Side-chain changes in a nanobody against a Hymenobacter STAS/SEC14 domain-containing protein

Target sequence: MFFALNSVAAQIEPDFQLIRWEWAGPIVREDFRAAFEKLVTCSTAHGITRWLADISRMPPVGIDEQAWLSEMWMEQFAAAGIQAVAVIEPIALHNQLVVESILADGRRYIRVEIQFFSDIPAALDWLAGSDQQAQQLEARWEQNKAQDKWGGPHPSLPE

Starting nanobody sequence: QVQLVESGGGLVQAGGSLRLSCAASGRTFDDLYMGWFRQAPGKERESVAAISLRTGFTHYADSVKGRFTISRDNSKNTVYLQMNSLKPEDTAVYYCAAQEGIGIFRASFYDYWGQGTQVTVSS

In silico complex, binder last:
């Protein structure tokens, strides 16, 4: 199951209780918050326990959105039943610091394994538990991106 | 307060095996993320392996994946590191460490540390 909301493109893999999402595009205030809330509500609705969060190309997150993530969103995330998150490292140094700050703020009450990866195959292998399943998940993602299921003015990017 | 005690270190020949143990005491252990770190002389301390006592999820450094296995026995409040196919490069002091709540495979997030146990792999 695939969906796009603003700058987020996501694929739900029910057999793995997994959502893979990427941020590709600009950060627009209310759209940013709506996208992050949707990721949590989708996770709850589909019994998702595992995230692959590709934030590698995310634009620099502003101070207001960083504060909102720490103060409002992390509590919602903590309640969603997520057990493991594989994060694809942000390219922007600023966002590496934002992620570390948000995790430091929530570390004592969030009960989630969070690991950082530089490449998708390694992250999928960790989440799926086998290289074969990781390859299957990557192939499904690439197929849907190639079919331009995201829509918008650029076929390879969600709106 | 969490107290961690390592055991099982020693001298072994290359290609051999060793099993490290880390016994945890002081509080409920089903909420810990426990791991092993190592430090060779003149080098930075590096992550080796970790396991969530809550979920059983494991993580390994690339240098040990396929050779080392981390496991838990919650009834004994103990985590084990089975080290197979040992190489001279595995020679280090091995430290057990623990985090509460969140589980992140980075040393800066671990609050509790053991005293360390020496592992020496001869060629």
């Amino acid at each position: 199951m695939f969906f796009a909301l603003n700058s987020v493109a996501a694929q739900i893999e029910p057999d793995f209780q997994l959502i893979r999402w990427e941020w590709a595009g600009p950060i627009v205030r209310e759209d940013f918050r709506a996208a992050f809330e949707k990721l949590v509500t989708c996770s709850t609705a589909h019994g998702i326990t595992r995230w692959l969060a590709d934030i590698s190309r995310m634009p620099p997150v502003g101070i207001d959105e960083q504060a909102w993530l720490s103060e409002m969103w992390m509590e919602q995330f903590a309640a969603a039943g997520i057990q493991a998150v594989a994060v694809i490292e942000p390219i922007a140094l600023h966002n590496q610091l934002v992620v570390e700050s948000i995790l430091a703020d929530g570390r004592r009450y969030i009960r989630v394994e969070i690991q950082f990866f530089s490449d998708i195959p390694a992250a999928l292998d960790w989440l799926a538990g086998s290289d074969q399943q990781a390859q299957q998940l990557e192939a499904r993602w690439e197929q849907n991106k190639a079919q331009d299921k995201w829509g918008g003015p650029h076929p390879s990017l969600p709106e | 307060q969490v107290q961690l005690v390592e055991s099982g270190g020693g001298l072994v020949q290359a290609g051999g095996s060793l099993r490290l143990s880390c016994a945890a005491s002081g509080r409920t252990f089903d909420d810990l993320y426990m791991g092993w770190f190592r430090q060779a002389p003149g080098k930075e301390r590096e992550s080796v392996a970790a396991i969530s006592l809550r979920t059983g999820f494991t993580h390994y450094a690339d240098s040990v994946k396929g050779r080392f296995t981390i496991s838990r026995d919650n009834s004994k409040n103990t985590v084990y590191l089975q080290m197979n196919s040992l190489k001279p490069e595995d020679t280090a002091v091995y430290y057990c460490a623990a985090q509460e709540g969140i589980g992140i495979f980075r040393a800066s997030f671990y609050d509790y540390w053991g005293q360390g146990t020496q592992v020496t792999v001869s060629s």

The site on this STAS/SEC14 domain-containing protein centred on a strand running from Glu113 to Phe117, the loop before it carrying Arg108 and Arg111, and a helix bearing Glu100, Leu103 and Arg107. The nanobody's CDR1 and CDR2 loops gathered around target Arg111 and Glu113, while CDR3 paired with the strand and lay against the helix.

All structures and binding effects described here were computed, and none was measured. Residues are numbered sequentially along each chain, without an antibody numbering scheme. Each mutant was made from, and compared with, the best nanobody so far, called the parent.

The first mutant combined Phe109→Gln and Tyr110→Glu in CDR3. Phe109 had rested against target Leu103 and Arg107, with a backbone hydrogen bond to the arginine, which Tyr110 only grazed. Predicted binding was greatly reduced, and no reliable complex emerged. Losing an aromatic cover for the helix was a plausible cause, although the two changes could not be separated.

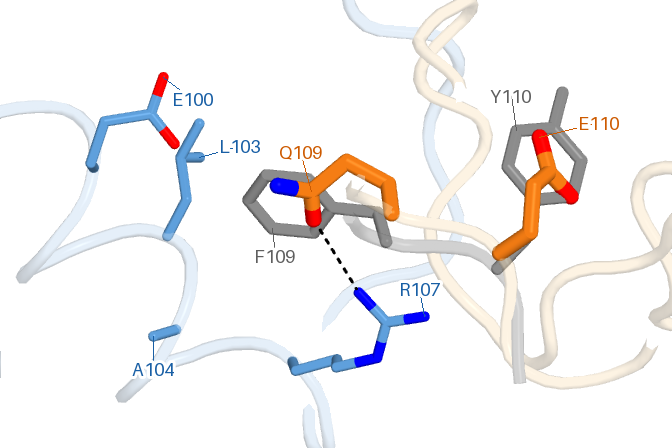
Phe109→Gln and Tyr110→Glu near target Leu103 and Arg107, with old side chains in gray, new ones in orange and target residues in blue. Dashes in these pictures mark polar contacts in a single prediction; the text counts only contacts that most of the models share.

Asp111→Glu lengthened a CDR3 side chain that formed salt bridges with target Arg107 and Arg108. Predicted affinity fell, and the mutant could not be placed with confidence. Since the charge was preserved, the position of the carboxylate probably mattered.

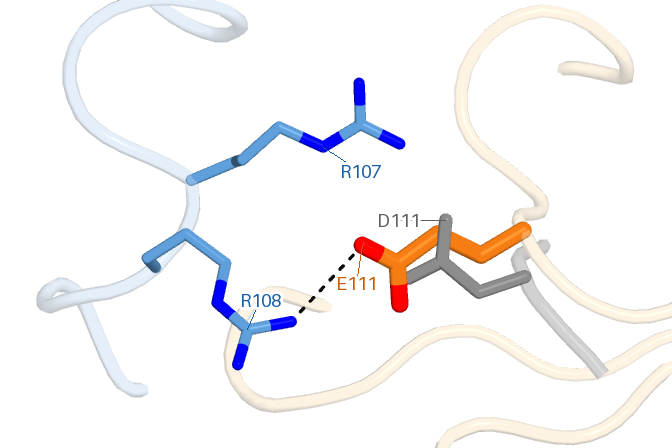
Asp111→Glu beside target Arg107 and Arg108.

In CDR2, Arg54→Glu replaced a residue that formed a salt bridge with target Glu113, lay against target Arg111 and hydrogen-bonded to its backbone. Predicted affinity decreased sharply. There was no dependable structure to inspect, but a glutamate would be expected to repel target Glu113 and could not donate the hydrogen bond.

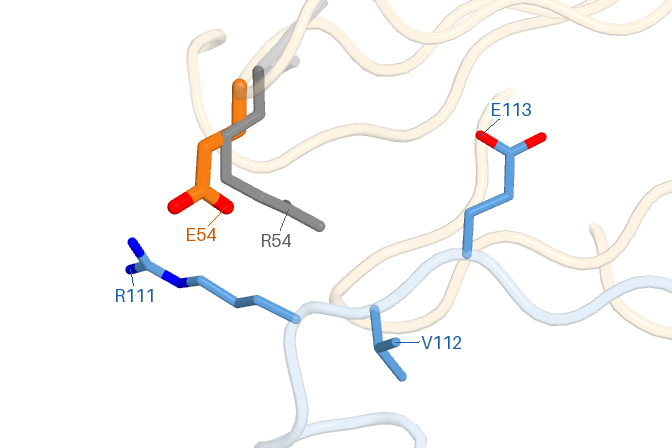
Arg54→Glu with target Arg111, Val112 and Glu113.

Arg54→Trp was then paired with Phe109→Gln, altering both the arginine that engaged target Arg111 and Glu113 and the ring on the target helix. Predicted binding was again much reduced, with no trustworthy placement. Tryptophan cannot form a salt bridge and glutamine offers little nonpolar surface, so either change could have been responsible.

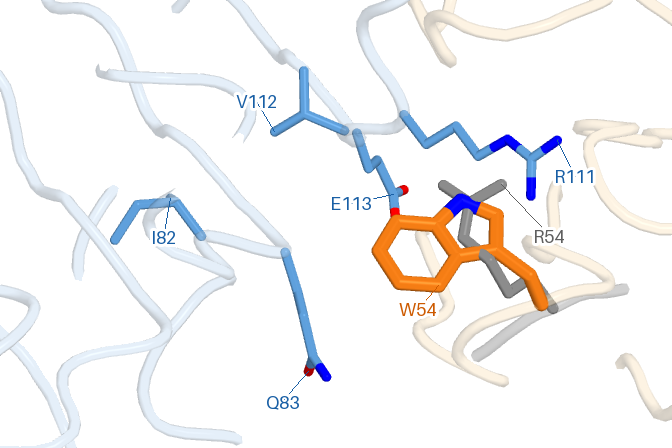
Arg54→Trp among target Gln83, Arg111 and Glu113.

Phe109→Trp enlarged the ring lying on target Leu103 and Arg107. Predicted affinity rose, and this mutant became the parent. The tryptophan kept the old contacts, reached target Ala104 and hydrogen-bonded to target Glu100. Its broader surface and ring NH probably suited this partly nonpolar, partly charged helix face, outweighing some contacts lost by nanobody Phe57 and Ile102.

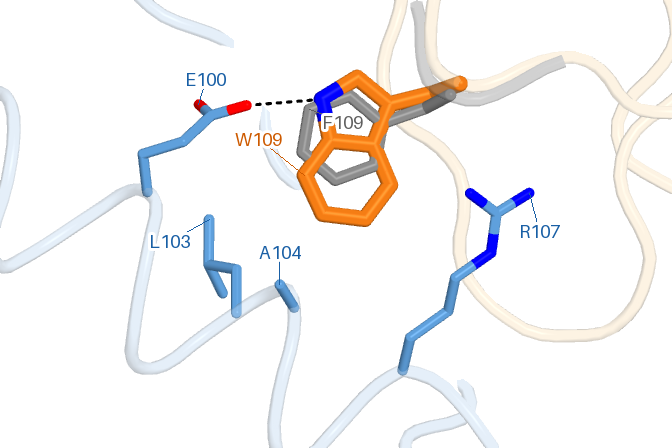
Phe109→Trp against target Glu100, Leu103, Ala104 and Arg107.

The next mutant joined Tyr33→Ile in CDR1 to the reversal Trp109→Phe. Tyr33 had touched target Glu113 and hydrogen-bonded to target Gln115, while Trp109 covered the helix. The pair scored below the parent. Phe109 still lay on the helix but lacked the bond to target Glu100. Ile33 hardly reached the target, and target Gln115 also lost its bonds to the backbone of nanobody Gly103 and Phe105. Both changes may have contributed.

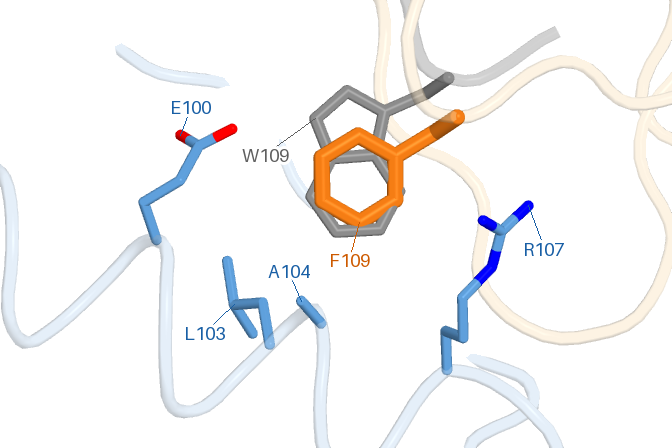
Trp109→Phe against target Glu100, Leu103, Ala104 and Arg107.

Ser52→Gly in CDR2 came with Gly103→Val in CDR3. Ser52 had hydrogen-bonded to target Glu113, while the Gly103 backbone paired with that of target Val112 and Ile114 and bonded to target Gln115. Predicted affinity fell steeply, leaving no convincing complex. A missing hydroxyl, a branched side chain crowding the strand, or both could explain this.

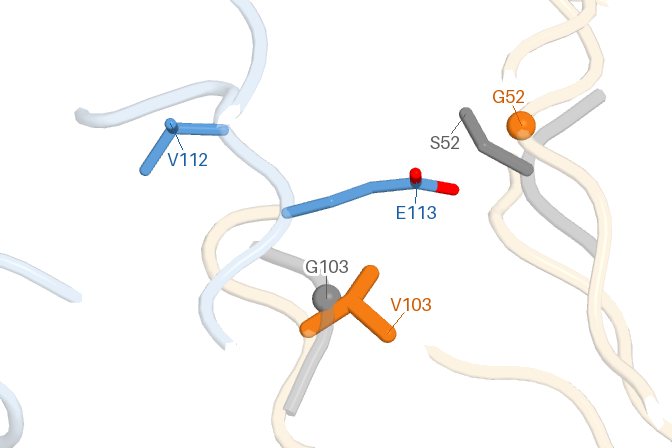
Ser52→Gly and Gly103→Val near target Val112 and Glu113.

Gly103→Thr changed the same strand-pairing glycine alone. This mutant scored far below the parent. Threonine retained the backbone pairing and added a hydrogen bond to the backbone of target Val112, but contacts shifted elsewhere. Although some were gained, nanobody Arg54, Thr58 and His59 lost interactions with target Arg111, Trp126 and Phe117, respectively. A side chain here seemed to disturb how the whole nanobody sat, which an extra hydrogen bond did not repay.

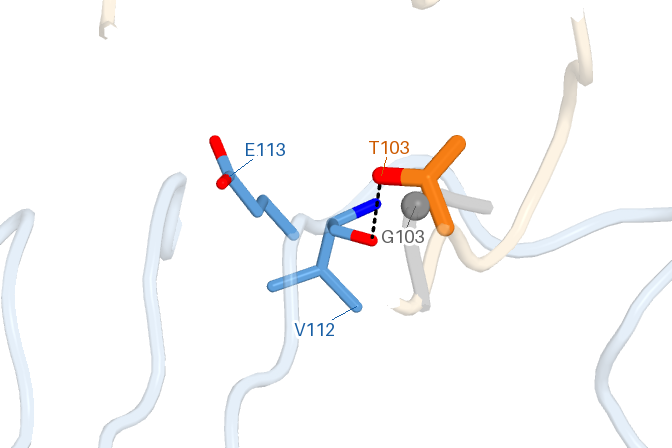
Gly103→Thr near target Val112 and Glu113.

Glu100→Asp shortened the nanobody's own Glu100, in CDR3. It had formed a salt bridge with target Arg108 in the starting design but had no stable partner in the current parent. Predicted binding was essentially unchanged, and the parent was kept. The aspartate merely brushed target Arg107, so little appeared to be gained or lost.

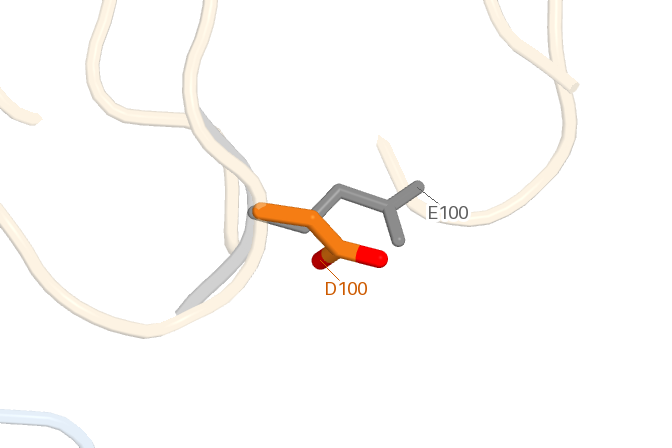
Glu100→Asp in the nanobody, with no target residue near enough to draw.

Ser108→Gly removed a CDR3 side chain that made only glancing contact with target Arg107. The mutant scored about level with the parent and was not adopted. Glycine made no lasting contact, suggesting that the serine had contributed little.

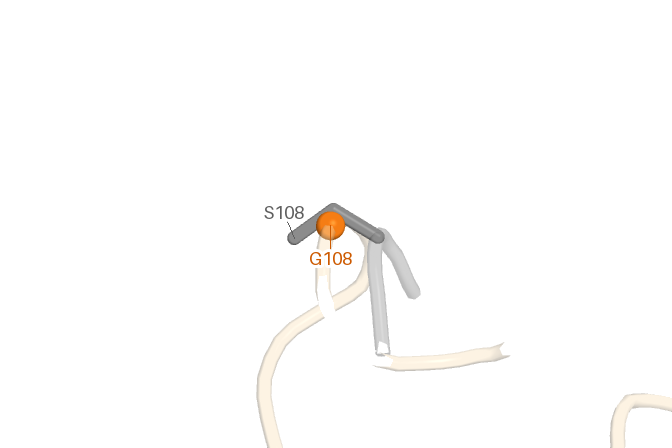
Ser108→Gly, with no target residue within drawing range.

Asp31→Tyr and Trp109→Asn replaced the CDR1 partner in a salt bridge with target Arg111 and the large ring on the target helix. Predicted affinity decreased greatly, and the bound arrangement was uncertain. Losing the charge pair and losing the helix packing were both plausible causes.

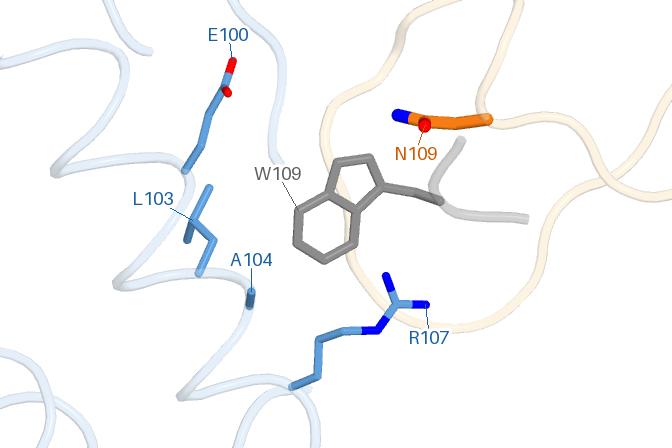
Trp109→Asn beside target Glu100, Leu103, Ala104 and Arg107.

His59→Phe in CDR2 was tested with Phe105→Trp in CDR3. His59 had leaned on target Gln115 and Phe117, and the Phe105 backbone bonded to that same glutamine. Predicted binding was reduced. Both new residues preserved these contacts, and Phe59 also reached target Trp126, but nanobody Gly103 lost its bond to target Gln115. The larger rings may have unsettled the polar network there.

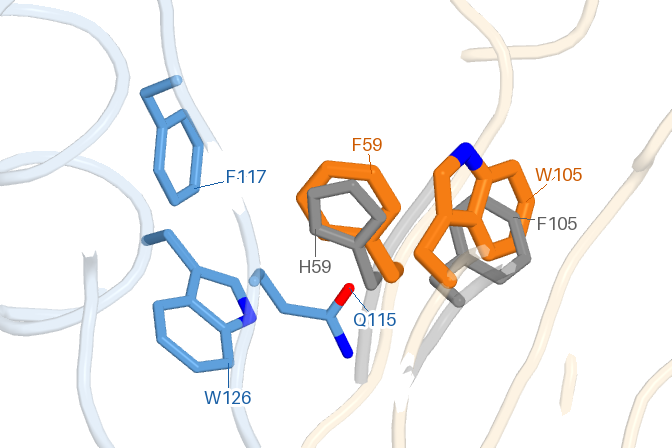
His59→Phe and Phe105→Trp with target Gln115, Phe117 and Trp126.

Ile102→Leu and Tyr110→Lys both lay in CDR3. Ile102 had nestled against target Arg107 and Ile110, pairing backbones with the latter, whereas Tyr110 had no consistent contact. Predicted affinity fell a long way, and no reliable placement was found. Leucine's different branching might have fitted poorly, or lysine might have disturbed the loop or been repelled by the target's arginines.

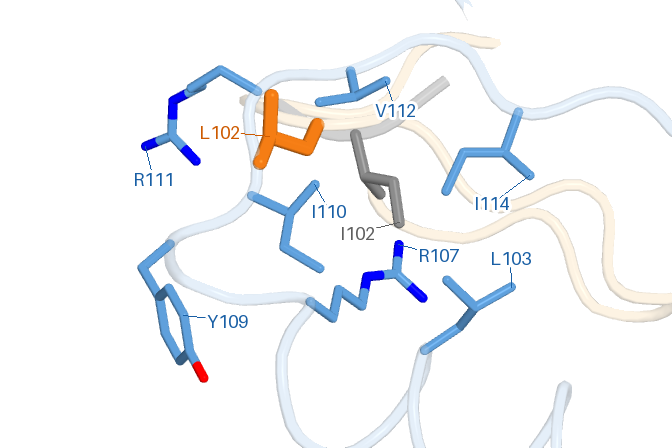
Ile102→Leu, laid onto the parent's pose, among target Leu103, Arg107, Ile110 and Ile114.

Thr55→Asn in CDR2 was combined with another try of Glu100→Asp. Thr55 had hydrogen-bonded to target Glu113, and nanobody Glu100 lacked a stable partner. Predicted binding improved, and both changes passed into the new parent. Asn55 kept the bond, and Asp100 remained unengaged. Nanobody Ile102 gained packing against target Leu103 and Ile114, and nanobody Ile104 against the latter, while nanobody His59 slipped off target Gln115. Because Glu100→Asp alone had been neutral, the asparagine probably mattered, by itself or with the aspartate, though its own contacts did not show why.

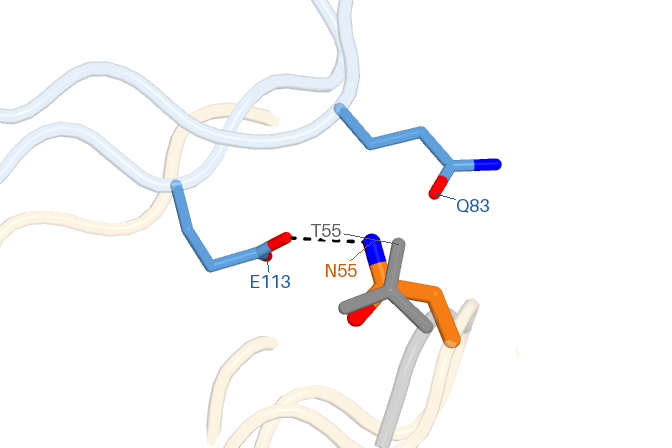
Thr55→Asn near target Gln83 and Glu113.

Phe29→Ser altered a CDR1 residue with no regular target contact. Predicted affinity stayed about the same, and the parent was retained. Serine made no steady contact either, as expected for a position outside the interface, and added packing by nanobody His59 brought no evident benefit.

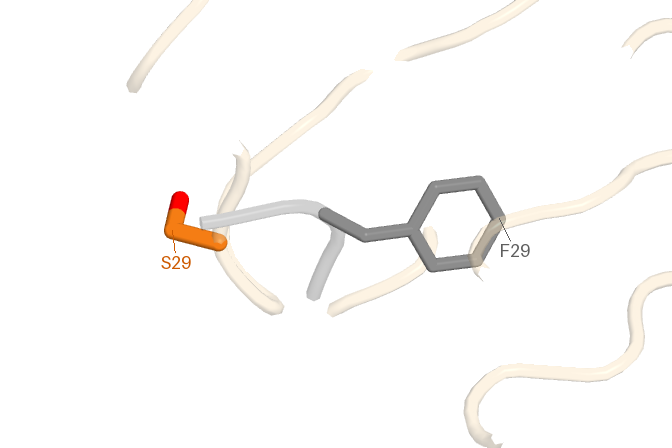
Phe29→Ser, with no target residue close enough to show.

Arg106→Tyr exchanged a CDR3 residue that formed salt bridges with target Glu89 and Glu100 and rested on target Phe116. Predicted affinity decreased. Tyrosine preserved the packing but not the salt bridges, and nanobody Gly103 lost its bond to target Gln115. This acidic patch apparently preferred a positive charge.

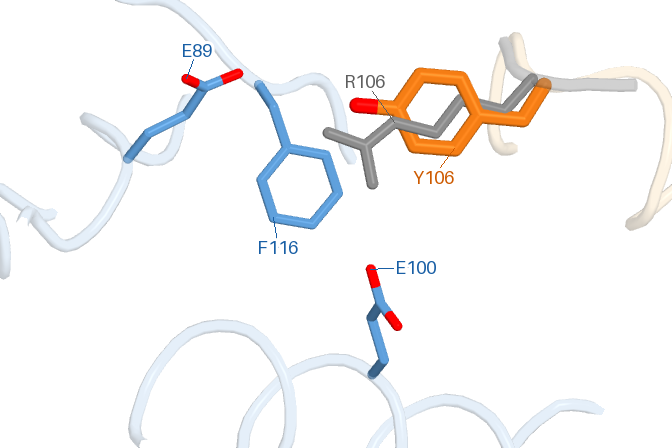
Arg106→Tyr with target Glu89, Glu100 and Phe116.

Gln99→Ala and Ser108→Gly trimmed two CDR3 residues, neither in steady contact with the target. Predicted affinity increased, and both changes were kept. Ala99 stayed out of contact, but the Gly108 backbone bonded to target Arg107. Nanobody Asp100 gained a salt bridge and a backbone hydrogen bond with target Arg111, and nanobody His59 returned to target Gln115. Smaller side chains may have let the loop settle differently. Ser108→Gly had been neutral in an earlier parent and Gln99→Ala was never tried alone, so neither could take sole credit.

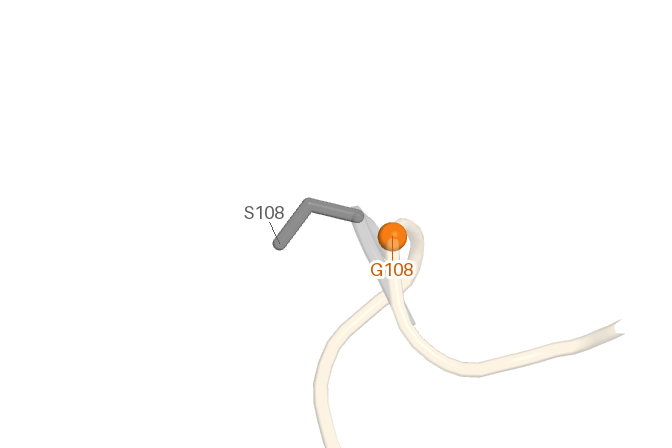
Ser108→Gly, with no target residue near enough to appear.

That mutant was the best design overall. It carried Thr55→Asn, Gln99→Ala, Glu100→Asp, Ser108→Gly and Phe109→Trp, scored far above the starting nanobody, and had a confidently predicted interface.

Final nanobody sequence: QVQLVESGGGLVQAGGSLRLSCAASGRTFDDLYMGWFRQAPGKERESVAAISLRNGFTHYADSVKGRFTISRDNSKNTVYLQMNSLKPEDTAVYYCAAADGIGIFRAGWYDYWGQGTQVTVSS

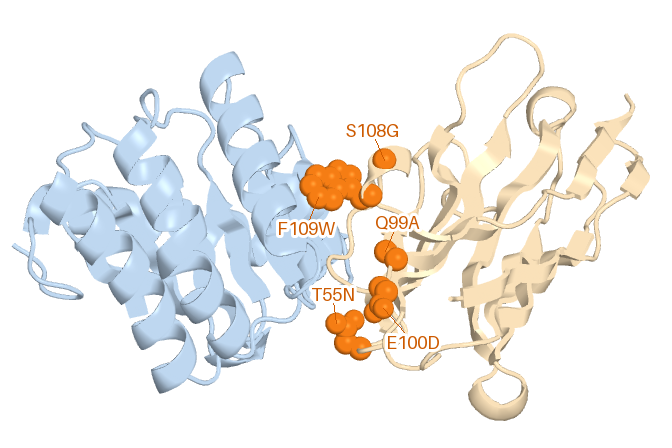
The final complex, with the target in pale blue, the nanobody in pale orange and side chains that differ from the start as orange spheres.

Against this target, the predictions favored a binder that paired its CDR3 backbone with the target strand and preceding loop, using glycine at position 103 and keeping isoleucine at 102. They favored a large aromatic at binder position 109, with tryptophan the best tried, to cover target Leu103, Ala104 and Arg107. Charges were best matched locally: binder Arg54 to target Glu113, binder Arg106 to the patch around target Glu100, and binder aspartates at 31, 100 and 111 to target Arg111 or Arg107. Binder Tyr33, Ser52 and Asn55 supplied hydrogen bonds to target Gln115 or Glu113, binder Phe57 and His59 added packing, and small residues at 99 and 108 helped as a pair. Several of these preferences rested only on modelled contacts or combined changes.

The predictions argued against a branched side chain at binder position 103, loss of the positive charge at 54 or 106, and a longer acid at 111. Mutants with a polar amide at 109 or a charge at 110 also fared badly, though each carried a second change.